# Mutating a minibinder against CcmA

CcmA is a bacterial cell shape determination protein. The site considered here consists mainly of its β-strands and neighboring loops, and the binder is a 94-residue miniprotein.

Target sequence: MFGKKNESKPLGRIDSLIGAGTRIEGSVYFTGGLRIDGEIKGSILAADGASSSMLVLSEHARIEGAVSVAHLVTNGTVVGPVAVTQSLEMQSKAQIVGDVEYAVIEMHQGAVIEGRLLHSANKPVELKLATSA

Starting binder: SRRRADVDIRFEADGKPYRVPLRLNITELLDPKVDRQRWEAYAAIENANGDVVDTLLIIDVRKVNGRPVFSIEVDAPDAKRGTVDDIGIRVIDD

Predicted complex (target, then binder):
Amino acid sequence: MFGKKNESKPLGRIDSLIGAGTRIEGSVYFTGGLRIDGEIKGSILAADGASSSMLVLSEHARIEGAVSVAHLVTNGTVVGPVAVTQSLEMQSKAQIVGDVEYAVIEMHQGAVIEGRLLHSANKPVELKLATSA
Amino acid sequence: SRRRADVDIRFEADGKPYRVPLRLNITELLDPKVDRQRWEAYAAIENANGDVVDTLLIIDVRKVNGRPVFSIEVDAPDAKRGTVDDIGIRVIDD
Repeated sequence: MFGKKNESKPLGRIDSLIGAGTRIEGSVYFTGGLRIDGEIKGSILAADGASSSMLVLSEHARIEGAVSVAHLVTNGTVVGPVAVTQSLEMQSKAQIVGDVEYAVIEMHQGAVIEGRLLHSANKPVELKLATSA
Repeated sequence: SRRRADVDIRFEADGKPYRVPLRLNITELLDPKVDRQRWEAYAAIENANGDVVDTLLIIDVRKVNGRPVFSIEVDAPDAKRGTVDDIGIRVIDD
């Protein structure tokens, strides 16, 4: 879904597209808007950390690794930690398996989160992960 | 047009406070043929102090006389079945 997102958020346009037939192993750094329909095994990081970065994942997208962006709209799957500093929208086929940190989350019916859920205003200063050896 | 609901879920489990503010997309309830939307989420909720509780959240939204009516259940088994003490709900139309 391409188009103007400014009606609900102060978001720019999609600047980059990773198509459904593409698989990347490695980290992806981006600015502006990025749409992914393919598969990424690695992290997706907004390079500037600005409030305008936006990642859009289609229902065919699969990310295995960390996602750290300002805005995330997903209808696809993320296996790994998700840190969204401004807004997270999970559409009806979205699945996140991993810990989620959010400021604003919008959930459509059918969206699935399996992991820890932390609202950023309550962000603790600590480490997690205990290793249960 | 869209319809969303801000739902600020607050509960205590094992004497500790937790807060899960969510925004639900309830646009489907604008369709006269749709009477209900339901969310179920199993998540480990973390509070500001780093305490964590496994929680089942059940949110049921039904139309009663044309208005959305919310039923929210919080089940936190490790914390003696956490209870919902205070729920702020605000419906937002775009």

Binder strand 2 pairs with the backbone of target Ile105 and Met107, while strand 3 pairs with target Gly115 and Leu117. All structures and outcomes here are computed predictions, not laboratory measurements. Each candidate is compared with its parent, the best design so far.

## N25I and R38T

Suppose the binder takes on N25I and R38T. What happens to binding?

Result: It probably weakens sharply. In the parent, Asn25 on strand 2 hydrogen-bonds to target Glu106 and His108, while Arg38 on strand 3 only grazes target Gln109. The candidate cannot be placed reliably on CcmA. Isoleucine's inability to form side-chain hydrogen bonds is a plausible cause, though neither mutation is isolated.

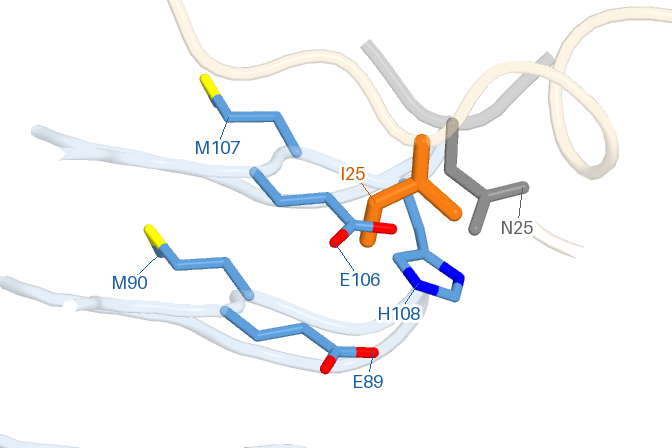
N25I overlaid on the parent's pose, with the old side chain gray, the new one orange, and target Glu89, Met90, Glu106, Met107 and His108 blue. Each close-up shows one of several predicted models, with close polar atoms joined by dashes; a bond that most other predictions lack is treated as absent in the text.

## N25D

Does the N25D variant lose affinity for the target?

Result: Yes, predicted affinity falls steeply, and no dependable binding pose emerges. Aspartate keeps asparagine's shape but replaces its hydrogen-bond donor with a negative charge, which probably sits poorly beside target Glu106.

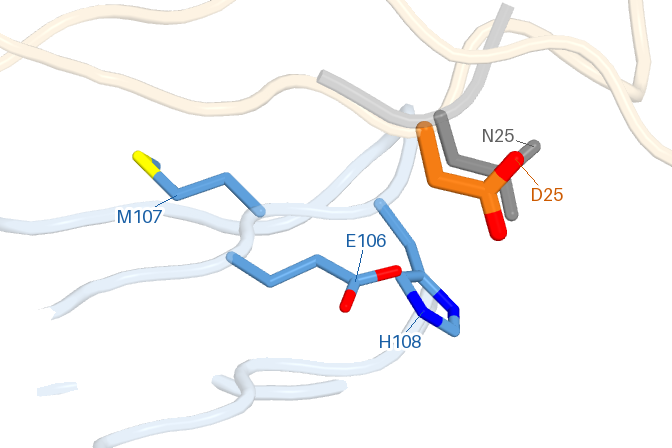
N25D with target Glu106, Met107 and His108.

## N25Y and A48Y

If you try N25Y with A48Y, what outcome do you anticipate?

Result: A large predicted decline, with the binder's placement uncertain. Tyrosine may be too bulky to reproduce Asn25's hydrogen bonds. The parent's loop residue Ala48 rests against target Asn122, so enlarging it could also contribute.

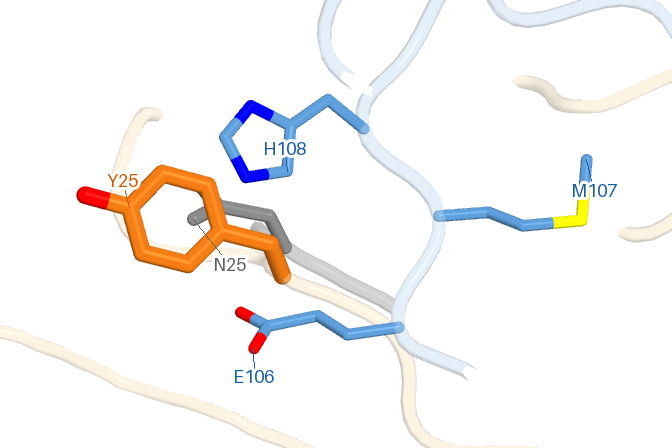
N25Y with target Glu106, Met107 and His108.

## N25H

Suppose N25H is introduced. How does binding respond?

Result: It likely becomes much weaker, again without a trustworthy pose. Histidine can donate and accept hydrogen bonds, so polarity alone seems insufficient. Target Glu106 and His108 appear to favor the size and geometry of asparagine's amide.

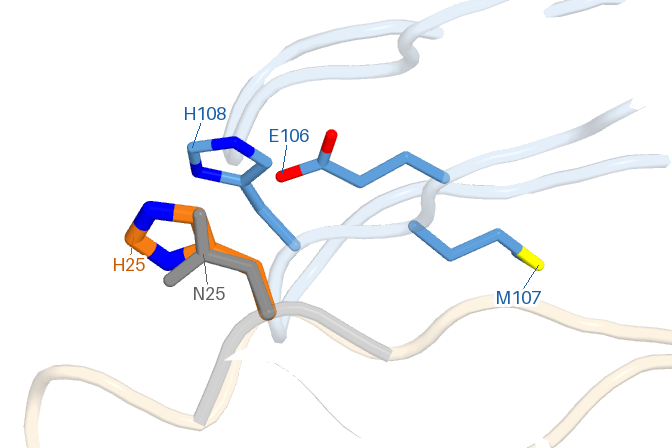
N25H overlaid on the parent's pose, with target Glu106, Met107 and His108.

## A41L

Does A41L cost the binder affinity?

Result: No, predicted affinity rises greatly. Ala41 on strand 3 makes no consistent target contact, whereas leucine just reaches target Met107. A longer hydrophobic side chain may fill space beside the methionine, although so light a contact hardly explains the whole gain. This candidate becomes the parent.

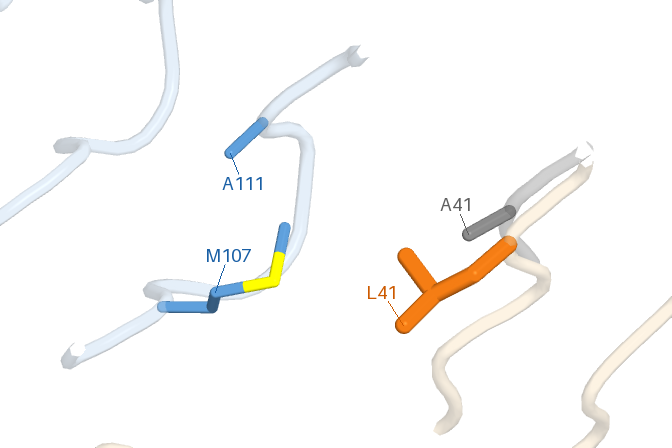
A41L with target Met107 and Ala111.

## R2N and A43H

What would you expect from trying R2N with A43H?

Result: A steep decline in predicted binding. On strand 1, Arg2 forms salt bridges with target Glu89 and Glu106, and neutral asparagine loses both. On strand 3, His43 retains alanine's contact with target Leu117 and adds packing against Ile113 and a hydrogen bond to its backbone. The lost charge pairing may outweigh these additions, or histidine may itself fit poorly.

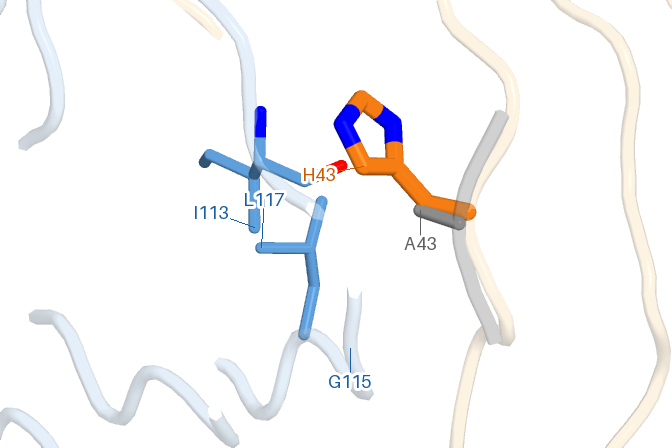
A43H with target Ile113, Gly115 and Leu117.

## R19K and L24M

Suppose strand 2 carries R19K and L24M. What happens to binding?

Result: Probably very little. Arg19's backbone hydrogen bond with target Asn122 gives way to a faint lysine contact with target His119. Residue 24 skims target Met107 either way. Both mutations are conservative, which may explain the tolerance, and neither is kept.

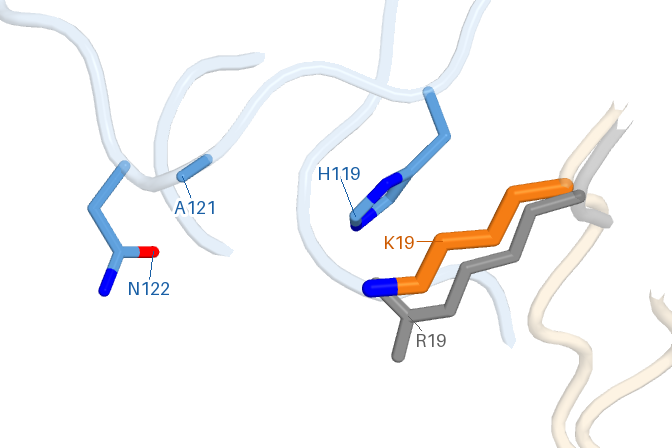
R19K with target His119, Ala121 and Asn122.

## W39F

Does the W39F variant lose affinity?

Result: No, predicted affinity is preserved. Phenylalanine on strand 3 still lies against target His108 and Gln109, but lacks tryptophan's hydrogen bond to the Met107 backbone. Binder Ala43 also loses its packing with target Leu117. Aromatic packing seems sufficient at position 39, though the parent keeps tryptophan.

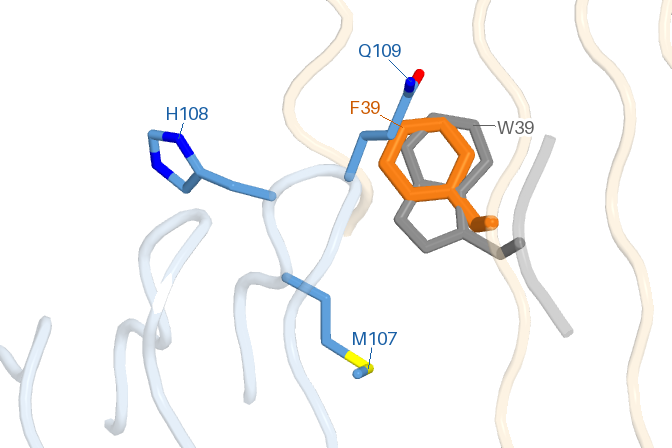
W39F with target Met107, His108 and Gln109.

## R23M

If you try R23M, what do you anticipate?

Result: Essentially no predicted change. Like arginine, methionine on strand 2 leans on target Glu106 and pairs with target Ile105 and Met107. Those hydrogen bonds run between backbones, which may be why the charge is dispensable. The parent stays.

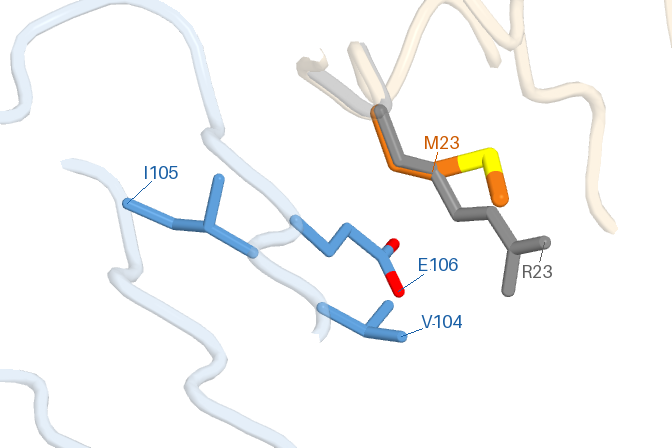
R23M with target Val104, Ile105 and Glu106.

## A44M

Suppose A44M is introduced into strand 3. What becomes of binding?

Result: It likely stays about the same. Backbone pairing with target Gly115 and Leu117 persists, as does contact with Arg116. Methionine adds packing against Gly115 without evident benefit and is not retained.

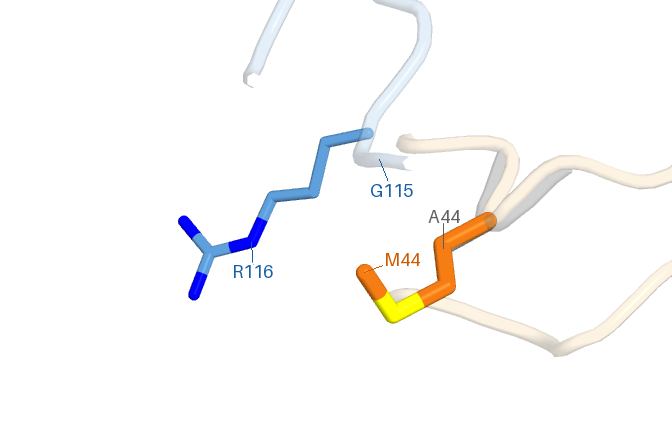
A44M with target Gly115 and Arg116.

## A44Q

Is affinity lost with A44Q?

Result: No, it is predicted to hold. Glutamine keeps alanine's backbone pairing and its contact with target Arg116. A longer side chain, polar or hydrophobic, seems to offer little here, and the parent is unchanged.

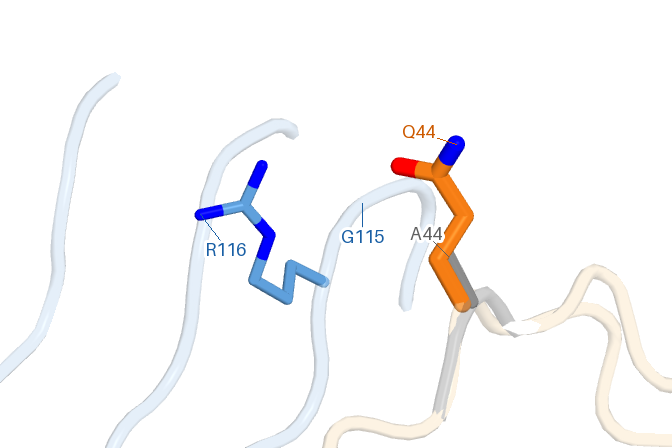
A44Q with target Gly115 and Arg116.

## Y42R and A44G

What outcome would you anticipate from Y42R with A44G?

Result: A predicted improvement. Residue 42 on strand 3 only brushes target Ile113, before and after. Gly44 keeps the backbone pairing but gives up contact with target Arg116, and binder Ala43 loses its packing with target Leu117. These contacts do not explain the gain, and neither mutation can be credited alone. Both join A41L in the new parent.

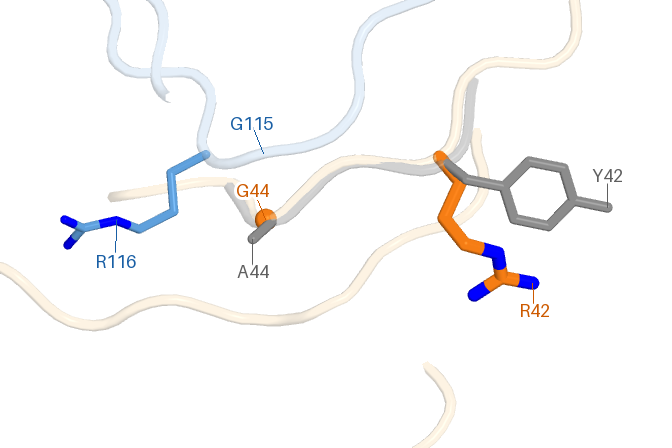
A44G and Y42R with target Gly115 and Arg116.

## R23V and G44H

Suppose R23V and G44H go in together. What happens to binding?

Result: It probably weakens. Both positions keep their backbone hydrogen bonds, Val23 still meets target Glu106, and His44 adds packing against target Gly115 and Arg116. However, binder Arg4 loses its salt bridge to Glu106, and binder Val52 loses its packing with Arg116. The cost may lie in these disturbed neighbors.

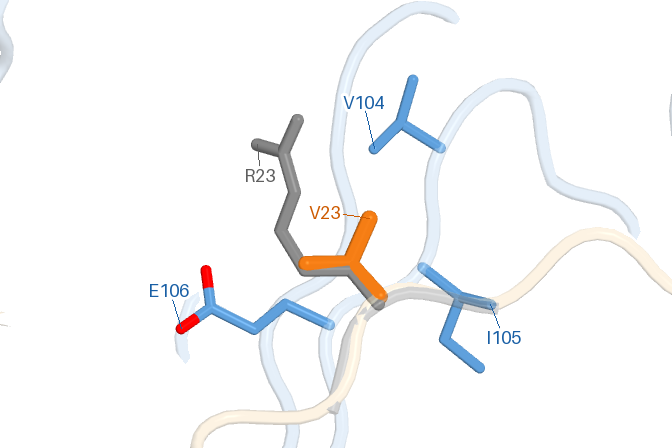
R23V with target Val104, Ile105 and Glu106.

## R36S and S71D

Does the binder lose affinity with R36S and S71D?

Result: No, computed affinity is about level. Neither position 36 on strand 3 nor position 71 on strand 5 consistently touches the target, before or after, which probably explains the indifference. Neither mutation is carried forward.

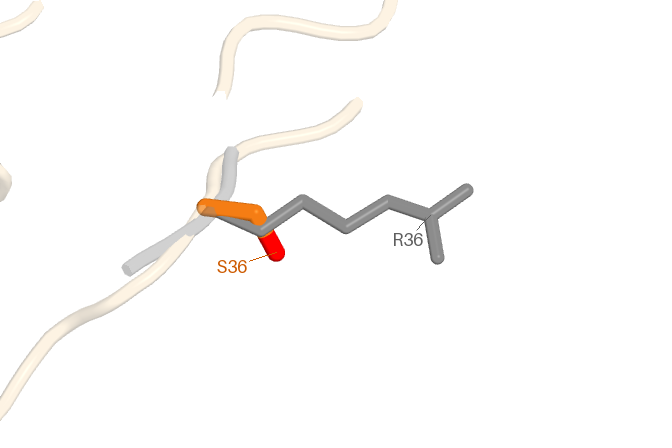
R36S, with no target residue near enough to draw.

## R38Y

If you try R38Y, what do you expect?

Result: Essentially unchanged predicted binding. Arginine and tyrosine both make a backbone hydrogen bond with target Gln109, suggesting that this strand 3 contact depends little on the side chain. The parent keeps arginine.

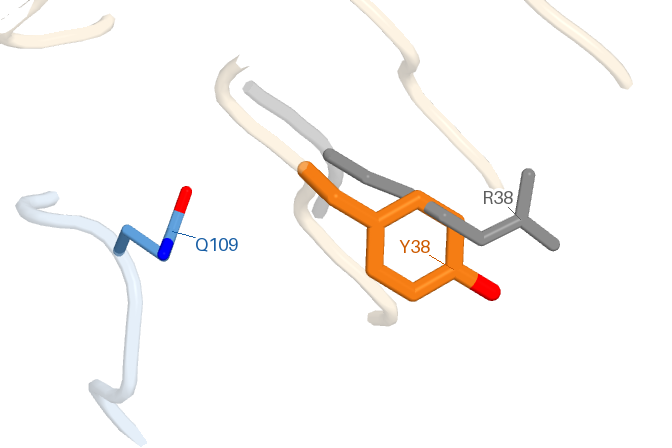
R38Y with target Gln109.

## L22F

Suppose L22F is introduced into strand 2. How does binding fare?

Result: It probably changes little. Leucine lightly touches target Tyr102, Ile105 and Met107, while phenylalanine grazes only Ile105. Binder Ala43 regains packing with target Leu117, but binder Arg2 loses its salt bridges and binder Pro21 its packing with Tyr102. The contacts do not clearly explain the even outcome, and the parent stays.

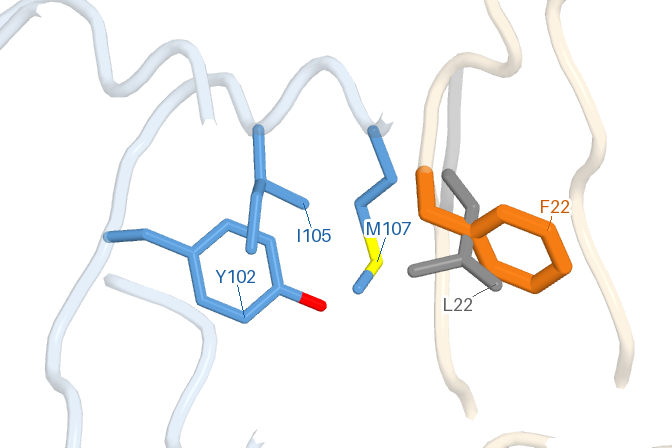
L22F with target Tyr102, Ile105 and Met107.

## P21L and Q37N

Does combining P21L and Q37N reduce affinity?

Result: Yes, the predicted loss is large. On strand 2, Leu21 keeps proline's backbone hydrogen bond to target Tyr102 and contact with His119, but no longer nestles against the tyrosine. On strand 3, Asn37 meets target Gln109 as glutamine does.

Elsewhere, binder Arg2 loses its salt bridge to target Glu89, and binder Leu41 its packing with target Met107. New contacts fail to compensate: binder Glu28 and Ala48 hydrogen-bond to target Gln109 and Asn122, respectively, and binder Ala43 meets target Leu117. Removing proline's rigidity may shift the interface, though Q37N could share responsibility.

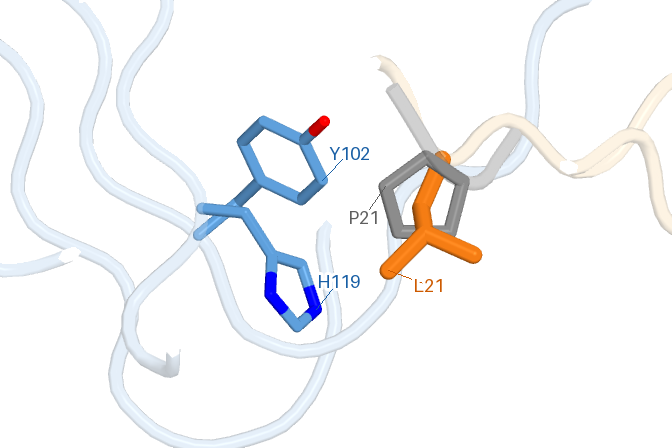
P21L with target Tyr102 and His119.

## The design with A41L, Y42R and A44G

The best design overall carries A41L, Y42R and A44G. Its interface is confidently modelled, and its predicted binding is far better than the starting binder's.

Final binder: SRRRADVDIRFEADGKPYRVPLRLNITELLDPKVDRQRWELRAGIENANGDVVDTLLIIDVRKVNGRPVFSIEVDAPDAKRGTVDDIGIRVIDD

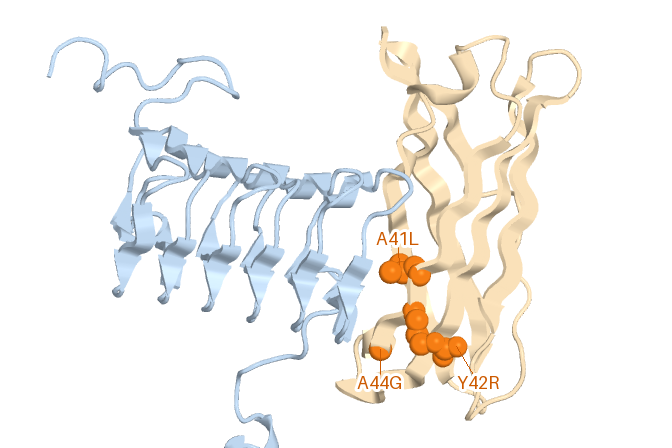
The final complex, with the target pale blue, the binder pale orange, and the side chains changed by A41L, Y42R and A44G as orange spheres.

## What CcmA wants from a binder

The predictions favor a binder that pairs backbones along two strands, through position 23 with target Ile105 and Met107, and through positions 44 and 46 with the target's Gly115 to Leu117 stretch. Side chains at 23 and 44 have some latitude, though extra bulk at 44 shows no benefit.

The clearest preferences are asparagine at 25, hydrogen-bonding to target Glu106 and His108, and hydrophobic leucine at 41, which lies against target Met107 and Ile113 in the final model. Either tryptophan or phenylalanine serves at 39. That model also pairs binder Arg2 with target Glu89 and Glu106, binder Arg4 with Glu106, and binder Glu46 with target Arg116, although no candidate isolates these salt bridges.

Above all, the predictions argue against replacing Asn25. They also disfavor R2N with A43H, P21L with Q37N, and R23V with G44H, each of which adds contacts while disrupting existing ones.